# Reading a nanobody interface on uroporphyrin-III C-methyltransferase

The surface this nanobody covers lies on uroporphyrin-III C-methyltransferase from Rhodococcus, where a loop runs beside a strand and the face of a helix. It mixes small hydrophobic patches with acidic side chains and exposed backbone. All structures and outcomes here are computed, and none has been measured.

The target, possibly one domain of the enzyme: MGPIELVRAYDARGTKKTSPTFLVDRLWPRGIAKADLDCDAWIKEVAPSTQLRTWFGHQADRFPEFRTRYLQELDTNRAAAQPIVEAARNGTVVLLYSAKDLEHNQAVVLREWISNQF

The starting nanobody: QVQLQESGGGLVQPGGSLRLSCAASGDLSDIQYEGWYRQAPGHQRELVAVKFYKGLEIYTESVKGRFTISRDNARKMVYLQMNSLKPEDTAVYYCNAPLPESSGGEAYSSDYWGQGTQVTVSS

Backbone model:
């Protein structure tokens, strides 16, 4: 399995991708034109459910429970993640996300989940 | 609402070829990729190949070099050319496209599947 890099969409704006690159937010990042974000797909179906995202509300103290619940959502919807899993099997993958908290966000959990599929 | 219909399955000998077809109808405006999955009895459904509209193609390791996914945009068709078939390729094959959120809920790629087409590779 290759490395899974987590990059904020705002840091990737205006750059060219060099690896398979996927946006994993349910909502498009505010203030970024679609032409300015070089990704292979916006795979919103792998993002946390609207109910879970709203409950989490970017509250870092809720992250342990958020992680548990999001891992369960991924386990019940494995098909949505399989394109990313197979890309990671073959080399480096970049996951784009918009959250400001670099340590308590869904991309961290998704990377953990994908890594456990190997 | 998107509808997917697979065809082209059948019985072949090892080393043979089949071409699967997936006809898509309905509102495809938000779909960014289409793919083929397969499920053998007693196994989970697994990815076979996916074609992203921006051009990226991804294959599961066991089919690389033998299977080719392609898309005909004018006909709204996705194909899976399967060459050098092996008994372990025996499965029901499904096409899938992740669809936009429906009213009142979330859409996952697993929400929109065809009925499947059986591929059997007999020894």
């Amino acid at each position: 399995m290759g490395p899974i890099e987590l990059v904020r969409a705002y840091d990737a704006r205006g750059t060219k991708k060099t690896s398979p690159t996927f946006l994993v937010d349910r909502l498009w990042p505010r203030g970024i034109a679609k032409a300015d974000l070089d990704c292979d797909a916006w795979i919103k179906e792998v993002a946390p459910s609207t109910q879970l995202r709203t409950w989490f509300g970017h509250q870092a103290d809720r992250f342990p429970e958020f992680r548990t619940r999001y891992l369960q959502e991924l386990d019940t919807n494995r098909a949505a993640a399989q394109p990313i899993v197979e890309a990671a099997r073959n080399g480096t993958v970049v996951l784009l996300y918009s959250a400001k908290d670099l340590e308590h966000n869904q991309a961290v959990v998704l990377r953990e989940w994908i890594s456990n599929q190997f | 609402q998107v509808q997917l219909q697979e065809s082209g399955g059948g019985l072949v000998q090892p080393g043979g070829s089949l071409r699967l077809s997936c006809a898509a109808s309905g509102d495809l405006s938000d779909i960014q990729y289409e793919g083929w999955y397969r499920q053998a009895p007693g196994h989970q459904r697994e990815l076979v190949a996916v074609k992203f509209y921006k051009g990226l193609e991804i294959y599961t390791e066991s089919v690389k070099g033998r299977f080719t996914i392609s898309r005909d945009n004018a006909r709204k068709m996705v194909y899976l050319q399967m060459n050098s078939l092996k008994p372990e390729d025996t499965a029901v094959y499904y096409c899938n496209a992740p669809l936009p959120e429906s009213s009142g809920g979330e859409a996952y790629s697993s929400d929109y599947w065809g009925q499947g087409t059986q591929v059997t590779v007999s020894s």

Numbering runs sequentially along each chain, without an antibody numbering scheme. Initially, the binder's CDR1 meets the target's Ala41 to Glu45, CDR2 spans Phe22, Asp40 and the helix around Pro83, and CDR3 touches Arg26 and Glu45. Each round mutates the working design, the best binder so far.

## 1. Ile58Trp

The binder's Ile58, in CDR2, rests against Glu86 and Ala87 on the target helix. With tryptophan there, computed binding goes down sharply, and the mutation is dropped. No reliable pose emerges, but the large indole probably lacks room against the helix.

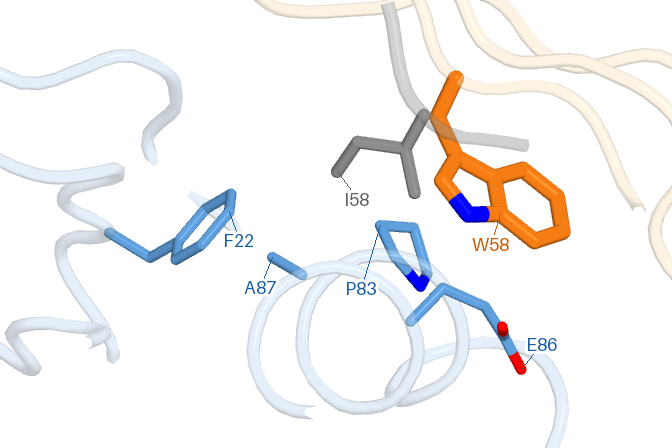
Ile58Trp near the target's Pro83, Glu86 and Ala87, with the old side chain gray, the new one orange and target residues blue. Here and below, any dashes link polar atoms that lie close in one sampled model; the description keeps to bonds found in a majority of the models.

## 2. Lys54Pro and Ile58His

In CDR2, Lys54 hydrogen-bonds to the backbone of the target's Cys39 and touches Asp40, while Ile58 lies on the helix. The pair scores far below the working design and is discarded. The model cannot place this binder with confidence. Proline constrains the loop and histidine replaces an aliphatic contact with a polar ring, so either could be responsible.

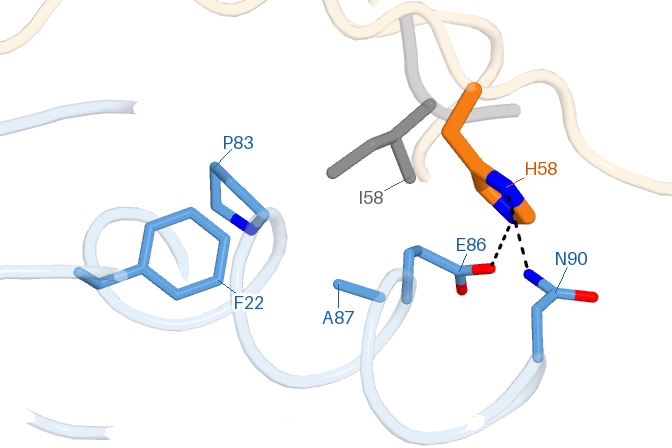
Ile58His beside the target's Pro83, Glu86, Ala87 and Asn90.

## 3. Phe52Ser

Phe52 of CDR2 covers the target's Phe22 and Ala41. Computed binding goes down with serine, so phenylalanine stays. The pose becomes uncertain, plausibly because a small polar side chain leaves this hydrophobic patch uncovered.

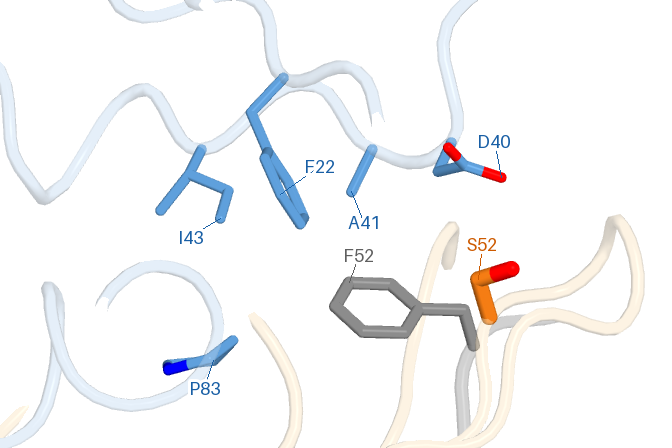
Phe52Ser with the target's Phe22, Asp40 and Ala41.

## 4. Tyr33Lys and Phe52Leu

Tyr33 in CDR1 lies against the target's Ile43 and Pro83 and hydrogen-bonds to Glu45; Phe52 covers the patch just described. This variant scores below the working design and is set aside. Lys33 forms a salt bridge with Glu45, and Leu52 reaches Phe22, Asp40 and Ala41. The new charge pair may not repay the loss of aromatic packing, though the two mutations cannot be judged separately.

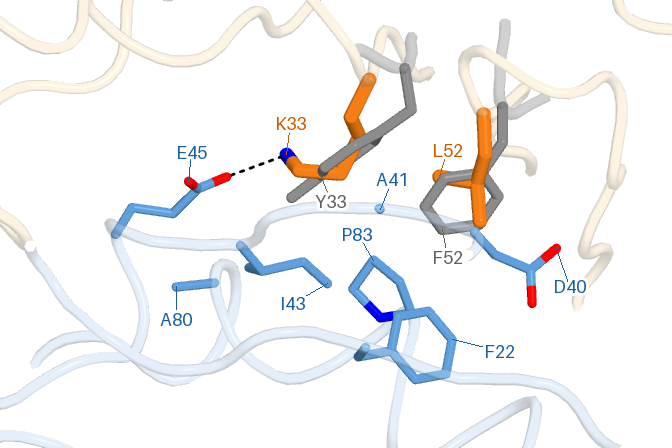
Tyr33Lys and Phe52Leu among the target's Phe22, Ala41, Ile43, Glu45 and Pro83.

## 5. Pro98Ile

Pro98, in CDR3, touches the target's Glu45. Isoleucine sends computed binding down and is not kept. It makes the same contact, and although polar contacts appear elsewhere, the binder's Tyr33 loses its hydrogen bond to Glu45. Isoleucine offers that carboxylate no replacement partner, which may contribute.

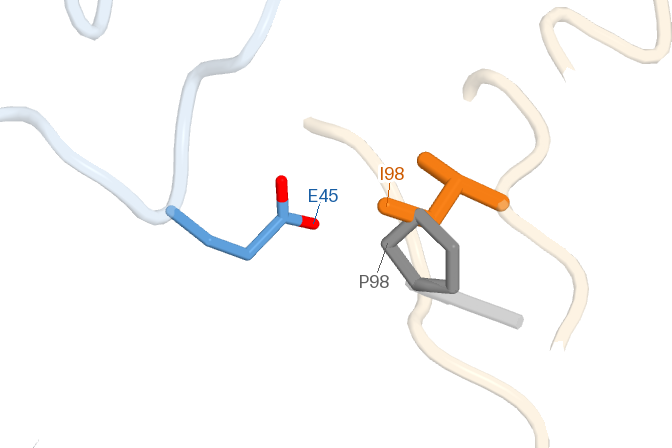
Pro98Ile next to the target's Glu45.

## 6. Val50Glu

Val50 of CDR2 sits on the target's Pro83. The glutamate variant scores far below the working design, and valine remains. With no dependable pose to inspect, the likeliest explanation is the cost of burying a charge against a nonpolar ring.

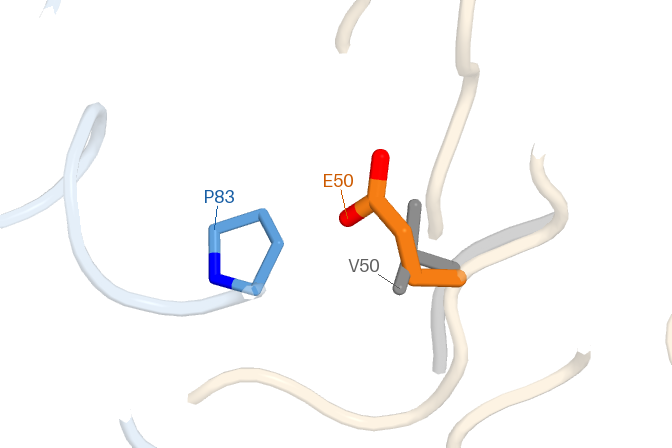
Val50Glu facing the target's Pro83.

## 7. Ser109Met

Ser109 in CDR3 has no consistent contact with the target. Methionine leaves computed binding about level, and the working design is unchanged. The longer side chain reaches the target's Ala79 and Ala80, but touching these small residues apparently adds little.

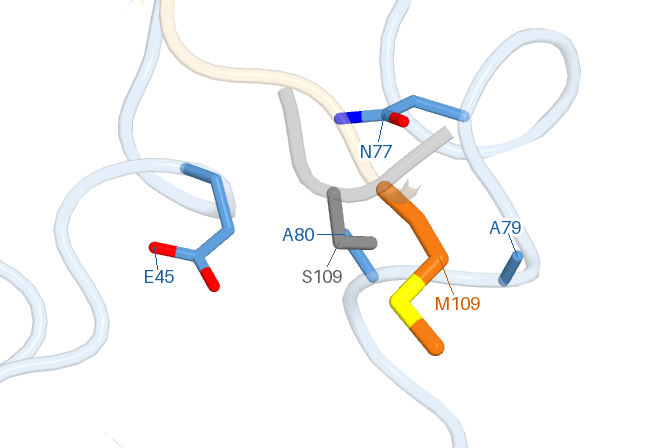
Ser109Met near the target's Glu45, Ala79 and Ala80.

## 8. Leu56Phe

The binder's Leu56, in CDR2, nestles against the target's Pro20, Phe22 and Asp40. Computed binding goes down steeply with phenylalanine, which is rejected. The complex no longer has a well-defined pose. Both residues are hydrophobic, so the rigid ring's size or shape is the probable difficulty.

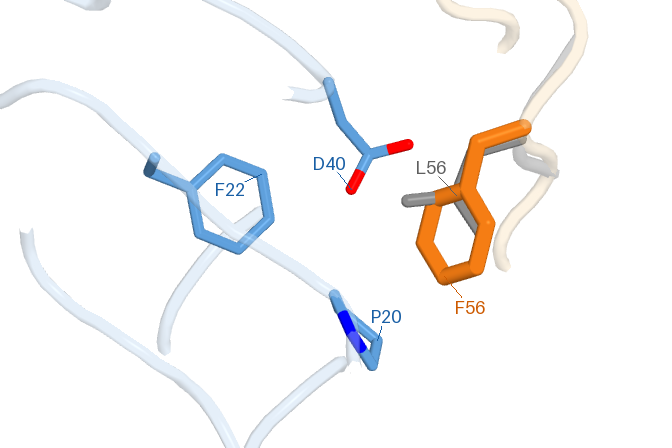
Leu56Phe against the target's Pro20, Phe22 and Asp40.

## 9. Tyr108Pro

Tyr108 of CDR3 only grazes the target's Arg26 and Glu45. The proline variant scores about level with the working design and is not adopted. Pro108 rests on Glu45, while the binder gains a hydrogen bond from Glu101 to the target's Thr50 and loses the one from Tyr33 to Glu45. These changes may roughly cancel.

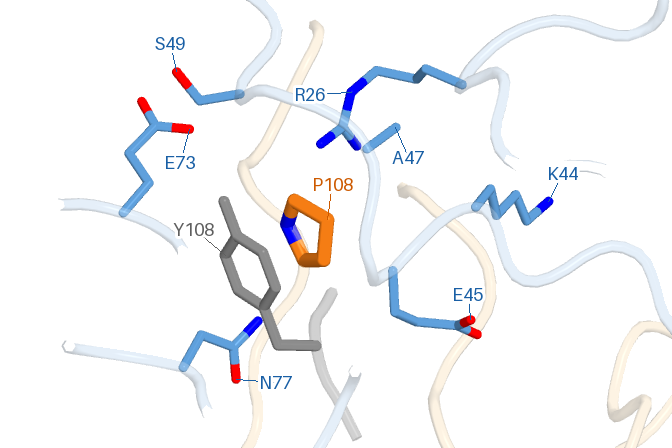
Tyr108Pro with the target's Arg26, Lys44 and Glu45.

## 10. Phe52Tyr

This mutation adds a hydroxyl to the binder ring covering the target's Phe22 and Ala41. The result scores far below the working design, so Phe52 is retained. No trustworthy pose is found. The hydroxyl may crowd the patch or be buried without a partner.

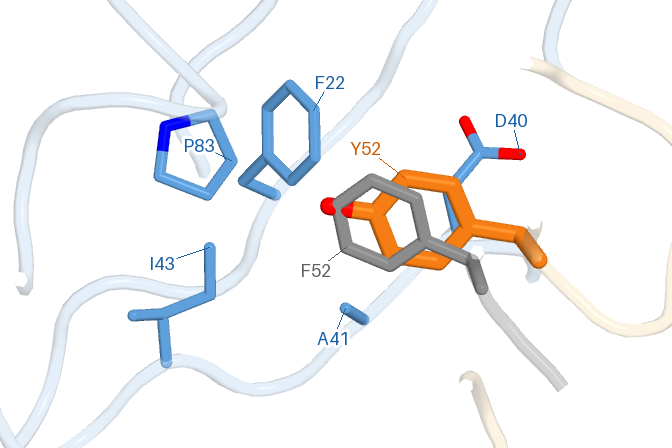
Phe52Tyr beside the target's Phe22, Ala41 and Ile43.

## 11. Ile58Leu and Pro100Phe

Ile58 touches the target's Glu86 and Ala87, whereas Pro100 in CDR3 makes no lasting contact. Computed binding goes up substantially, and this pair becomes the working design.

Leu58 keeps the helix contacts, and Phe100 settles against the target's Trp28, Lys34 and Trp42. The pose shifts: the binder's Asp30 forms a salt bridge with Lys34, and Tyr33 leaves Ile43, Glu45 and Pro83 for Ala41. Aromatic packing on the tryptophans is an appealing explanation, but neither mutation is tested alone.

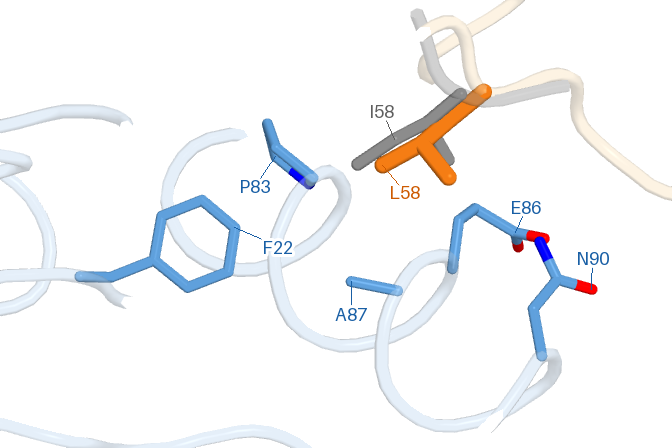
Ile58Leu near the target's Pro83, Glu86 and Ala87.

## 12. Phe52Met and Tyr59Leu

Phe52 now contacts the target's Phe22, Asp40 and Ala41, while Tyr59, also in CDR2, just brushes Glu86. Together the mutations score below the working design and are dropped. Met52 holds only Phe22, Leu59 remains marginal, and the binder's Asp111 comes near the like-charged Glu45 of the target. Thinner coverage of the patch fits the earlier results at position 52, though the second mutation may also matter.

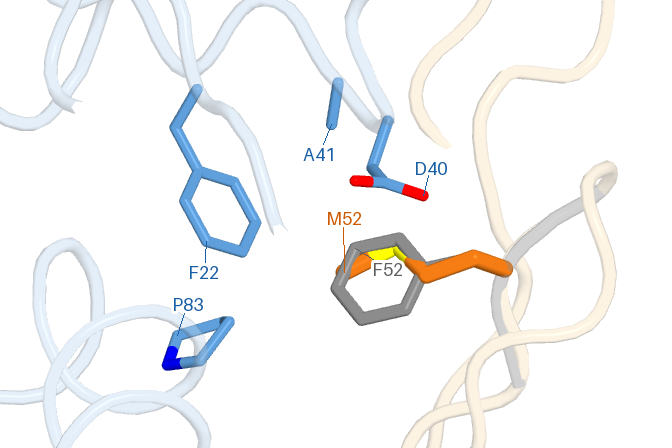
Phe52Met with the target's Phe22, Asp40 and Ala41.

## 13. Pro98Tyr

In the shifted pose, the binder's Pro98 has no stable target contact. With tyrosine, computed binding goes up, and the mutation joins the working design. Tyr98 lies along the target's Trp42, Ile43 and Glu45, hydrogen-bonding to Glu45 and to the backbone of Trp42 and Lys44. Combining packing with polar bonds probably suits this stretch. Isoleucine could not do both, although it was tried before the pose shifted.

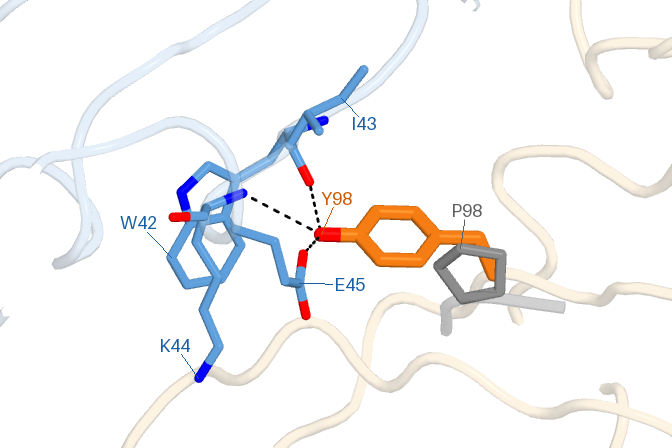
Pro98Tyr along the target's Trp42, Ile43, Lys44 and Glu45.

## 14. Gln32Leu

Gln32 of CDR1 touches the target's Ala41 and hydrogen-bonds to the backbone of Trp42. Leucine scores far below the working design, so glutamine stays. Leu32 contacts both target residues, but its side chain cannot hydrogen-bond, and the binder's Lys54 also loses its bond to Cys39. Hydrophobic contact seems a poor substitute for pairing with this exposed backbone.

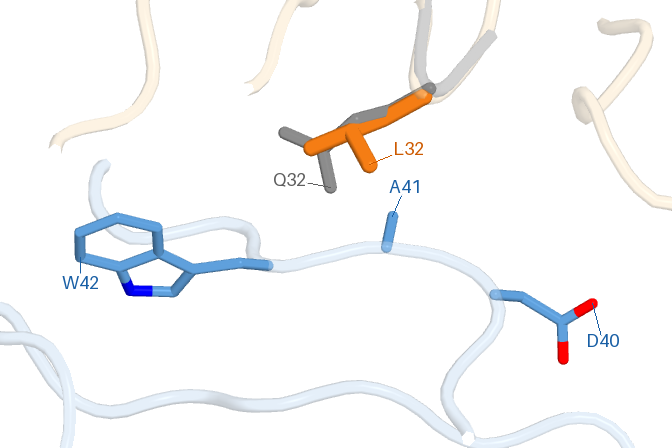
Gln32Leu beside the target's Asp40, Ala41 and Trp42.

## 15. Ser109Thr

The binder's Ser109 now touches the target's Trp42 and Lys44 and hydrogen-bonds to the Trp42 backbone. The threonine variant scores above the working design and replaces it. Thr109 stays against Trp42 but bonds to Glu45 instead, and the binder's Gln32 regains packing against Trp42. The extra methyl may help orient the hydroxyl, though the contacts alone do not establish why this exchange helps.

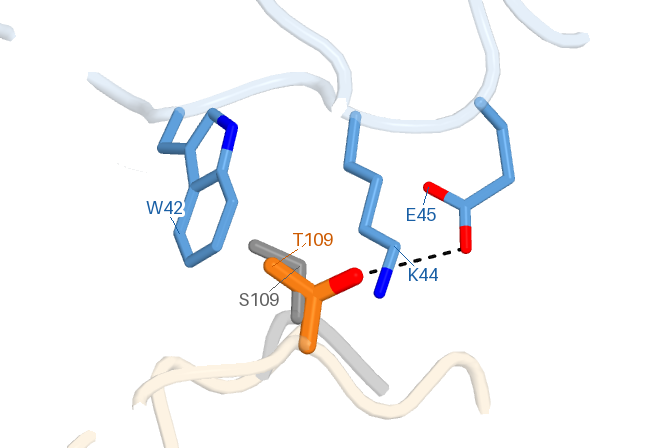
Ser109Thr near the target's Trp42, Lys44 and Glu45.

## 16. Gln32Asn and Phe100Glu

Gln32 contacts the target's Ala41 and Trp42, including the backbone hydrogen bond, and Phe100 lies against Trp28, Lys34 and Trp42. Computed binding goes down by a wide margin, and neither mutation is kept.

The shorter Asn32 retains only Ala41. Glu100 still touches Trp42 and forms a salt bridge with Lys34, but it loses Trp28, and the binder's Asp30 loses its own bridge to Lys34. One charge pair thus replaces another while a backbone bond and aromatic packing disappear; either loss could drive the result.

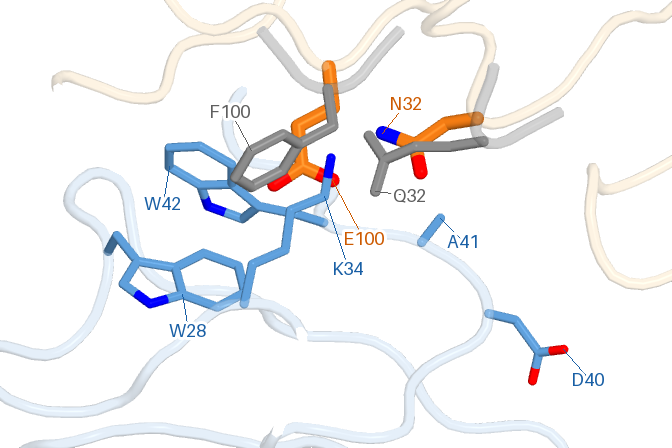
Gln32Asn and Phe100Glu among the target's Trp28, Lys34, Ala41 and Trp42.

## 17. Leu58Val

The binder's Leu58 rests on the target's Pro83, Glu86 and Ala87. Computed binding holds about steady with valine, and the working design keeps leucine. Val58 gives up Pro83 but retains the other contacts, while the binder's Glu61 gains a salt bridge with the target's Arg89. The position appears tolerant of modest aliphatic side chains, hinting that Phe100 matters more in round 11.

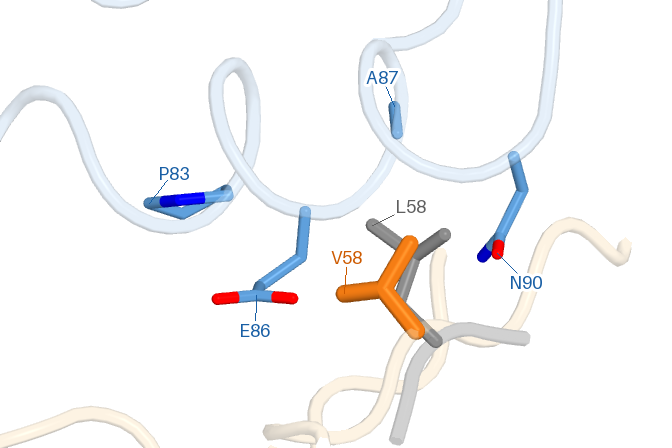
Leu58Val against the target's Pro83, Glu86 and Ala87.

## What this target wants from a binder

The best design carries Ile58Leu, Pro98Tyr, Pro100Phe and Ser109Thr. It scores far above the starting nanobody, and its interface is predicted with confidence.

The final sequence: QVQLQESGGGLVQPGGSLRLSCAASGDLSDIQYEGWYRQAPGHQRELVAVKFYKGLELYTESVKGRFTISRDNARKMVYLQMNSLKPEDTAVYYCNAYLFESSGGEAYTSDYWGQGTQVTVSS

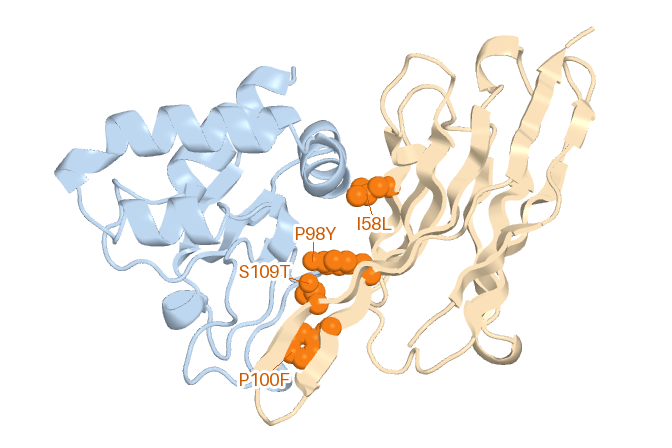
The whole final complex, with the target pale blue, the binder pale orange and side chains that differ from the start as orange spheres.

The predictions favor a binder that surrounds the target's Ala41 to Glu45 stretch with both packing and hydrogen bonds. That means glutamine at binder position 32 to reach the Trp42 backbone, tyrosine at 98 to engage the backbone and Glu45, and threonine at 109 beside them. Phenylalanine at 100 covers the target's Trp28 and Trp42, although its support comes only from paired mutations.

In CDR2, the predictions favor closely fitted hydrophobic residues: phenylalanine at 52 over the target's Phe22 and Ala41, leucine at 56 by Pro20, and a modest aliphatic side chain at 58 on the helix. They argue against bulky rings at 56 or 58, a hydroxyl on the ring at 52, a negative charge at 50, and trading aromatic packing or a backbone hydrogen bond for a salt bridge.